Q: An arginine sits in a short loop between helices of the target, the BetR N-terminal domain-containing transcription regulator from Boudabousia marimammalium. How does a nanobody engage that site?
Target: MGKINTLVTSRVNDWLESTGVRQVALGQSLGISQPQISRRLKGQISWTLGDVEKLAELGALSTPLIDEGDDE
Starting nanobody: QVQLVESGGRLVQTGGSLRLSCAASGDTSSIKSVGWFRQAPGKEREFVAAIYIKVPLTYYADSVAGRFTISRDNAKNTVALQMNSLKPEDTAIYYCAAAEGNEGDDDYDYWGQGTQVTVSS

Folding the sequences together gives this model.
């Protein structure tokens, strides 16, 4: 996979870890199935531009570490 | 140590509405998501809905999407399940659960005792 796809995957993995979001829930937000999320995270298929746009809207491409202090 | 207490379960007629509430107490600082599950007599427990604490994201089982809404009230440290257009197949004991991580589909760390919802025809 290309370097941009690898970076997106890394950001999404960090975001999933920090937020506790499960792959089925991310899939529902992106309009794709959990296996399609899993394949993207494993580098088996690439994120689409539509995926990246939705991920950005969710805040998944912002570094989760920047927001780690936002407990209520 | 997190304690969860559900409330609001009762008998309602088909087509009716009901709101369940889940109150959390104890040290909730590590909780990342709260979910609702249900178990009908003779059936396996099934996922209903989840809400995430750090992001404005919810997730619903197909069987309830469009009819149920999960929400939270941080000021009261509660999570609610608004149940509309109820059907007899929604009859079950409803459980609130809380998770500290994202591993496993039903691998929640804390569980309430359950509240009975009965939908009559």
């Amino acid at each position: 996979m290309g370097k941009i796809n690898t970076l997106v995957t890394s950001r999404v993995n960090d975001w999933l870890e920090s937020t506790g979001v499960r792959q089925v829930a991310l899939g529902q937000s992106l309009g794709i199935s959990q296996p399609q999320i899993s394949r993207r995270l494993k580098g088996q298929i690439s994120w689409t531009l539509g995926d990246v746009e939705k991920l950005a809207e969710l805040g998944a491409l912002s570094t989760p570490l920047i927001d780690e202090g936002d407990d209520e | 140590q997190v304690q969860l207490v559900e409330s609001g379960g009762r008998l309602v007629q088909t087509g009716g509405s009901l709101r369940l509430s889940c109150a959390a107490s104890g040290d909730t600082s590590s909780i990342k998501s709260v979910g609702w599950f249900r178990q009908a007599p003779g059936k396996e427990r099934e996922f209903v809905a989840a809400i995430y604490i750090k992001v404005p994201l919810t997730y619903y089982a197909d069987s309830v999407a469009g009819r149920f809404t999960i929400s939270r009230d941080n000021a009261k440290n509660t999570v609610a399940l608004q149940m509309n257009s109820l059907k007899p197949e929604d009859t079950a004991i409803y459980y609130c659960a809380a998770a500290e991580g994202n591993e496993g589909d039903d691998d929640y760390d804390y569980w309430g005792q359950g509240t009975q919802v009965t939908v009559s025809s």

A: All structures and outcomes here are computed, with no experimental check. Numbering runs sequentially along each chain, not by an antibody scheme. The arginine is target R22, in the G20–V21–R22 loop. The nanobody's CDR2 covers this loop and the flanking helices, CDR1 meets target E17 through G20, and CDR3 approaches R22. This design is the first baseline.

Q: What does the mutant K32S+Y52D+I53R do?

A: Predicted affinity falls sharply, and no reliable binding pose emerges. In CDR1, K32 had hydrogen-bonded to the target's E17 backbone. In CDR2, Y52 had covered target G20, V21 and A25 and bonded to the R22 backbone, while I53 had no lasting contact. Shortening both contacting side chains plausibly removes too much.

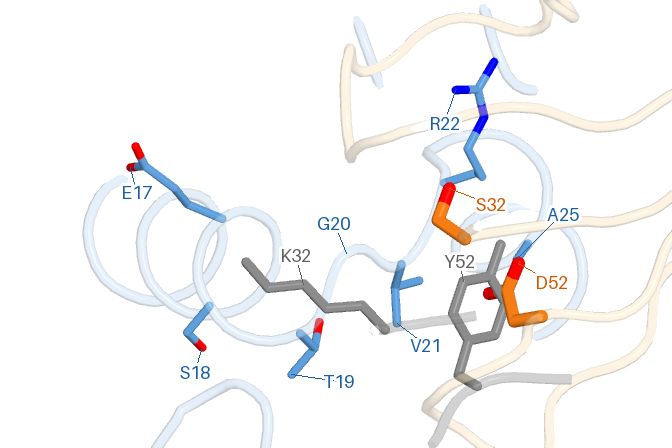
Y52D and K32S near target E17 through R22 and A25, with old side chains gray, new ones orange and target residues blue. Only one of the repeated predictions is pictured each time, with dashes for its possible hydrogen bonds; only those that persist from model to model count as bonds in the text.

Q: And Y52R alone?

A: Again predicted affinity falls steeply, with no dependable pose. A flexible, charged arginine probably cannot replace a flat ring against the target loop, especially near the positive R22.

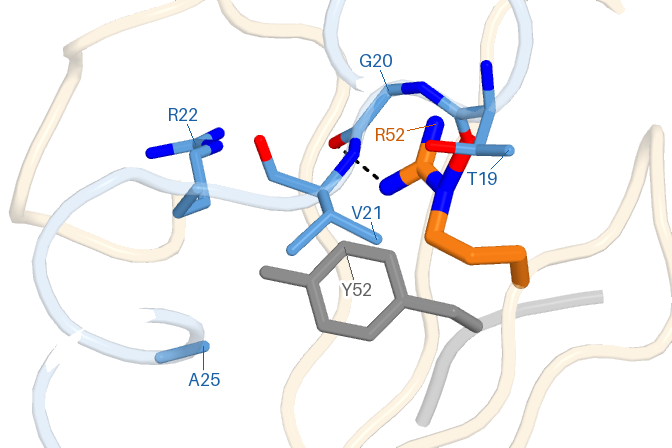
Y52R beside target G20, V21, R22 and A25.

Q: What about K32L+D106Y+Y108E?

A: Predicted affinity rises, making this the baseline. L32 gives up the hydrogen bond but still rests against target T19 and G20. In CDR3, Y106 lies against target R22, which D106 only grazed, and E108 replaces a ring contact with a salt bridge to it. A ring and an acid both suit arginine's flat, positive tip, though no single change can be credited.

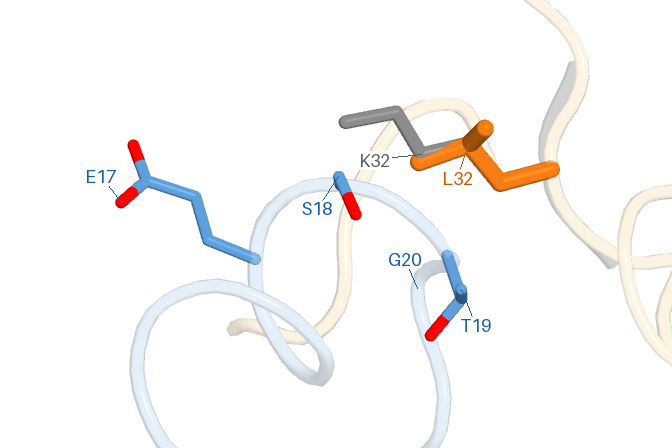
K32L beside target E17, S18, T19 and G20.

Q: How does Y52G+N102D+Y106L fare?

A: It brings a large fall in predicted affinity and cannot be placed reliably. Two contacting rings disappear, along with the CDR3 amide of N102, which bonded to the target's L16 backbone. Any of these losses could matter.

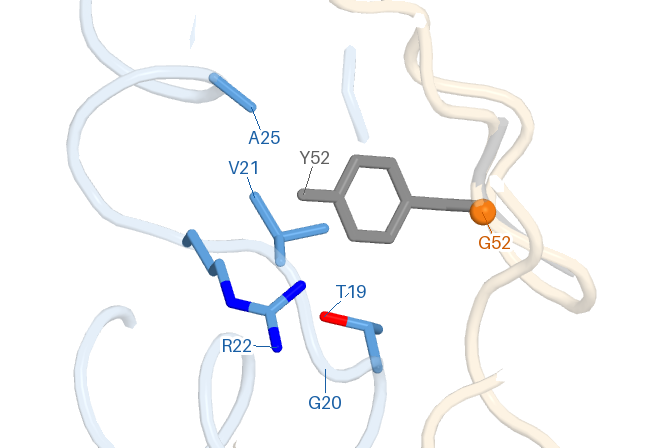
Y52G laid onto the earlier design's pose, near target G20, V21, R22 and A25.

Q: What happens with Y59H?

A: Predicted affinity rises, and H59 joins the baseline. This CDR2 residue meets the same helix residues as before, target V24, A25 and Q28, so the contacts do not explain the gain.

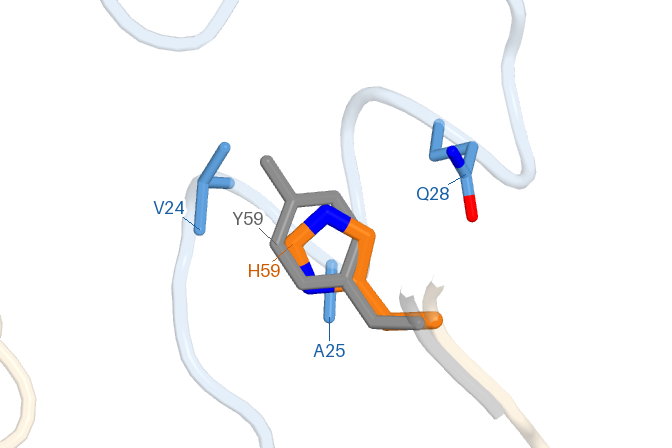
Y59H against target V24, A25 and Q28.

Q: And Y52F+L57S+G101H?

A: Predicted affinity falls a long way, leaving the pose uncertain. F52 lacks the hydroxyl that could bond to the target's R22 backbone. S57 shortens a CDR2 leucine that touched target V21 and L58, and H101 adds bulk where CDR3 skimmed the loop. Their effects cannot be separated.

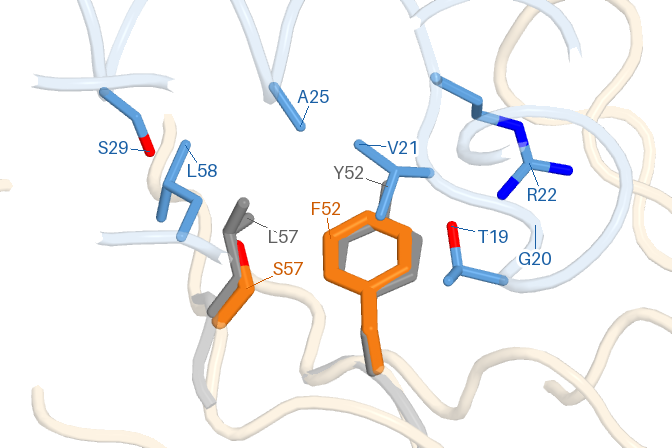
Y52F and L57S laid onto the earlier design's pose, near target V21, R22, A25 and L58.

Q: What does L57Y do?

A: The fall in predicted affinity is large. Y57 keeps target L58 but loses V21. Although binder H59 gains a hydrogen bond to target Q28, binder Y52 loses its bond to the R22 backbone. The bigger ring may push CDR2 out of position.

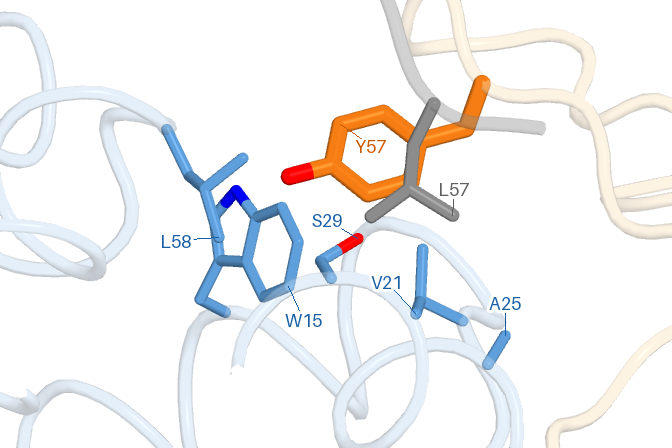
L57Y near target W15, V21 and L58.

Q: What about L32G+A99G+E103A?

A: Predicted affinity falls heavily. None of the three positions keeps a lasting contact: L32's hold on target T19 and G20 goes, as do A99's light touch and E103's backbone bond to R22. Binder N102 also lets go of target L16 and G20. Two new glycines may loosen the loops.

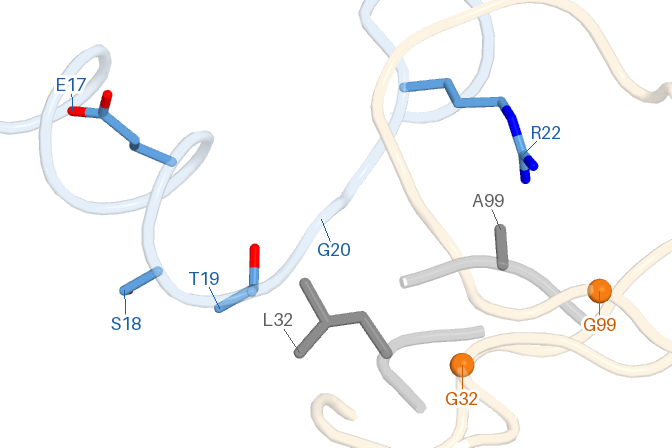
L32G and A99G near target T19, G20 and R22.

Q: How about T58S+A99E+Y106W?

A: Here predicted affinity falls markedly. Binder S58 brushes target Q28 as threonine did, but E99 forms no salt bridge with R22, and W106 loses the tyrosine's contacts with R22 and V24. Binder N102 loses its contacts too, suggesting that the larger side chains displace CDR3.

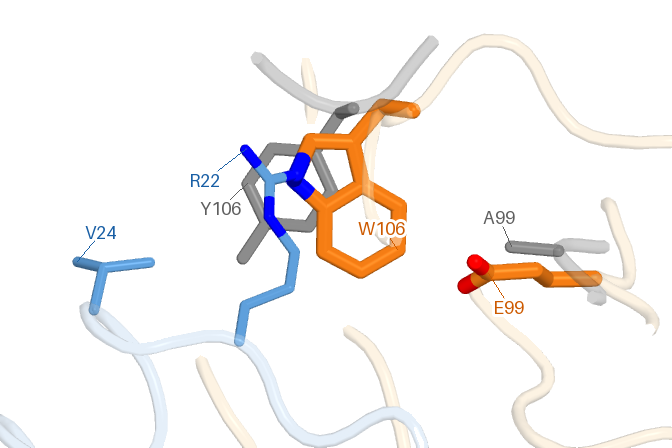
Y106W and A99E near target R22 and V24.

Q: What does H59I give?

A: A steep fall in predicted affinity. Isoleucine still touches target V24, A25 and Q28, and binder K54 gains contact with T19, so the contacts offer no clear reason. A branched, wholly nonpolar side chain may fit this spot poorly.

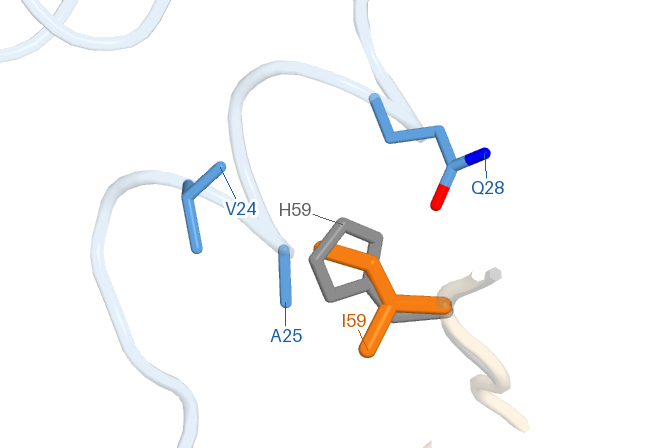
H59I against target V24, A25 and Q28.

Q: And E103Y?

A: Predicted affinity holds about level, and the baseline stays. Both residues hydrogen-bond to target R22 through their own backbone, which probably makes the side chain secondary.

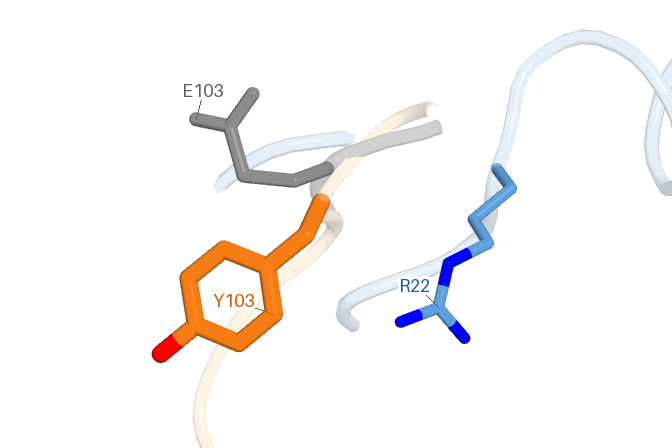
E103Y beside target R22.

Q: What comes of H59Y+G101T+N102L?

A: Predicted affinity falls substantially. Y59 keeps the same helix contacts, but T101 loses touch with the target, and L102, lacking an amide, drops the bond to target L16. Binder E103 and E108 also lose their links to R22, so CDR3 appears to shift.

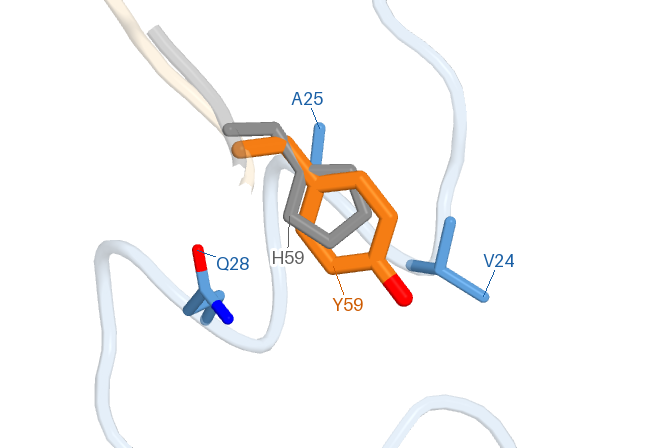
H59Y against target V24, A25 and Q28.

Q: What about Y52F+A99L+Y106N?

A: No trustworthy pose forms, and predicted affinity falls sharply. The mutant removes Y52's hydroxyl and the Y106 ring while enlarging A99, all near target R22. The hydroxyl may matter, but this does not isolate it.

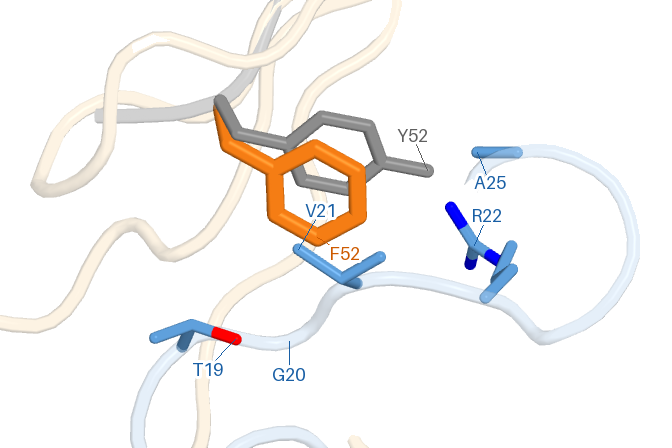
Y52F laid onto the earlier design's pose, near target G20, V21, R22 and A25.

Q: And Y106F?

A: There is little difference in predicted affinity, so the baseline keeps Y106. Phenylalanine lies against target R22 and V24 just as tyrosine does, suggesting that this hydroxyl is dispensable.

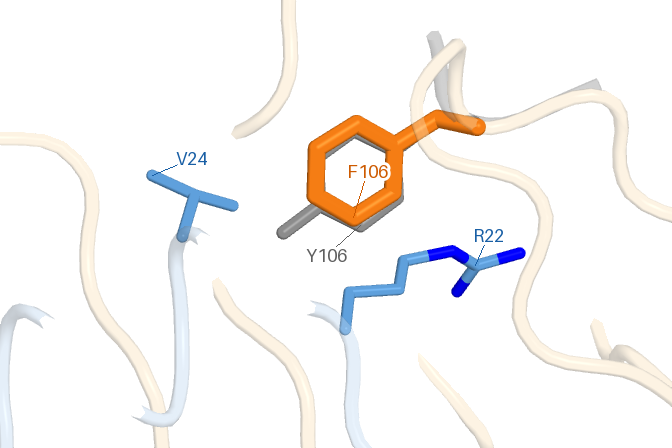
Y106F against target R22 and V24.

Q: How does H59E+N102Q+E103Y do?

A: Predicted affinity rises, and all three changes enter the baseline. E59 keeps target V24 and A25, loses Q28 and adds a second salt bridge to R22. Q102 gives up the bond to target L16 but touches both G20 and R22, while Y103 only skims R22. Binder Y52 gains another hydrogen bond to that arginine. Since E103Y alone made little difference, the other changes are likelier contributors.

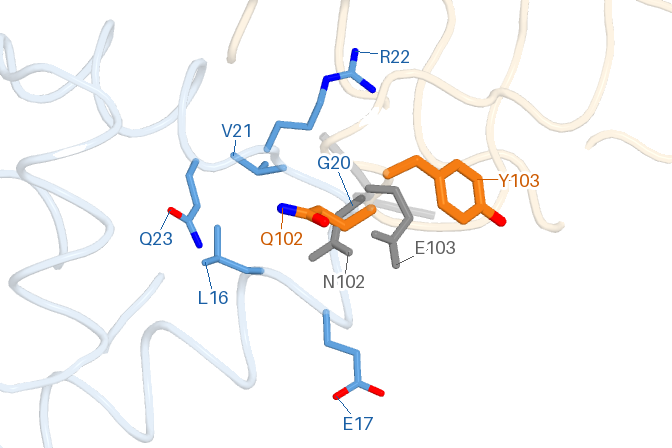
N102Q and E103Y near target L16, G20 and R22.

Q: What about V55I+Y106S+E108D?

A: Predicted affinity falls considerably. In CDR2, I55 keeps target W15 but trades T19 for V21. S106 and D108 both lose target R22, probably because they are too short, and binder Y52 loses its extra bond. New contact between binder Y103 and R22 does not compensate.

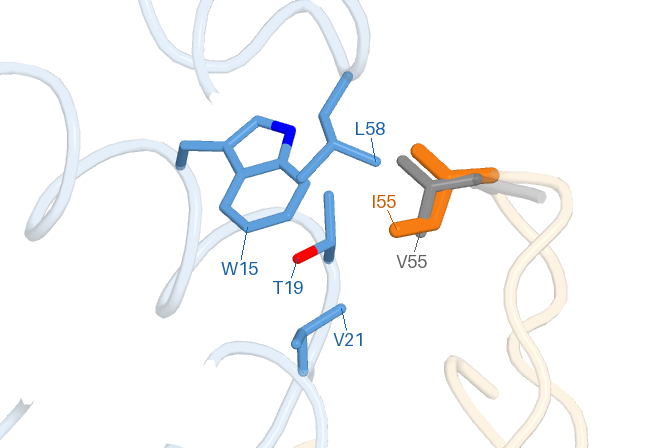
V55I near target W15, T19 and V21.

Q: Which design comes out best?

A: The one carrying K32L+Y59E+N102Q+E103Y+D106Y+Y108E. Its predicted affinity is far above the start's, and its modelled interface is confident.
Final nanobody: QVQLVESGGRLVQTGGSLRLSCAASGDTSSILSVGWFRQAPGKEREFVAAIYIKVPLTEYADSVAGRFTISRDNAKNTVALQMNSLKPEDTAIYYCAAAEGQYGDYDEDYWGQGTQVTVSS

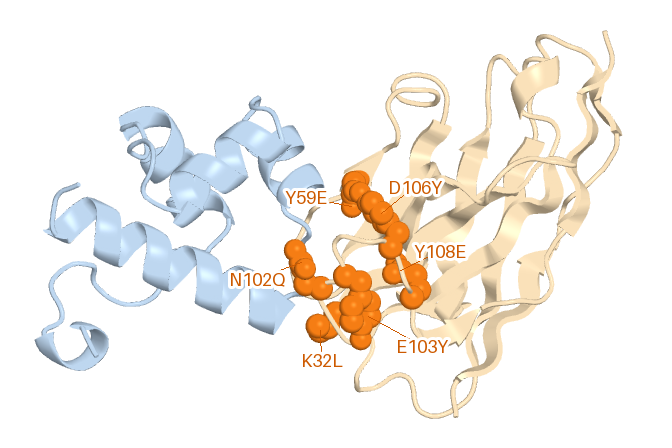
The final complex, with the target pale blue, the binder pale orange and side chains that differ from the start as orange spheres.

Q: What does this target want from a binder?

A: The predictions favor surrounding target R22 with long acids at binder positions 59 and 108, a tyrosine or phenylalanine ring at 106, and an amide at 102. They favor Y52 across the target loop, since every mutant replacing it loses a reliable pose. Modest nonpolar side chains complete the interface: binder L32 against target T19 and G20, V55 against W15 and T19, and L57 against V21 and L58. Binder Y60 adds a backbone bond to target Q28, while position 103 accepts glutamate or tyrosine.

The predictions argue against arginine at 52, tyrosine at 57 and isoleucine at 59. More tentatively, because these changes come only in combinations, they disfavor enlarging 99 or 101, replacing the six-membered ring at 106, or shortening the acid at 108.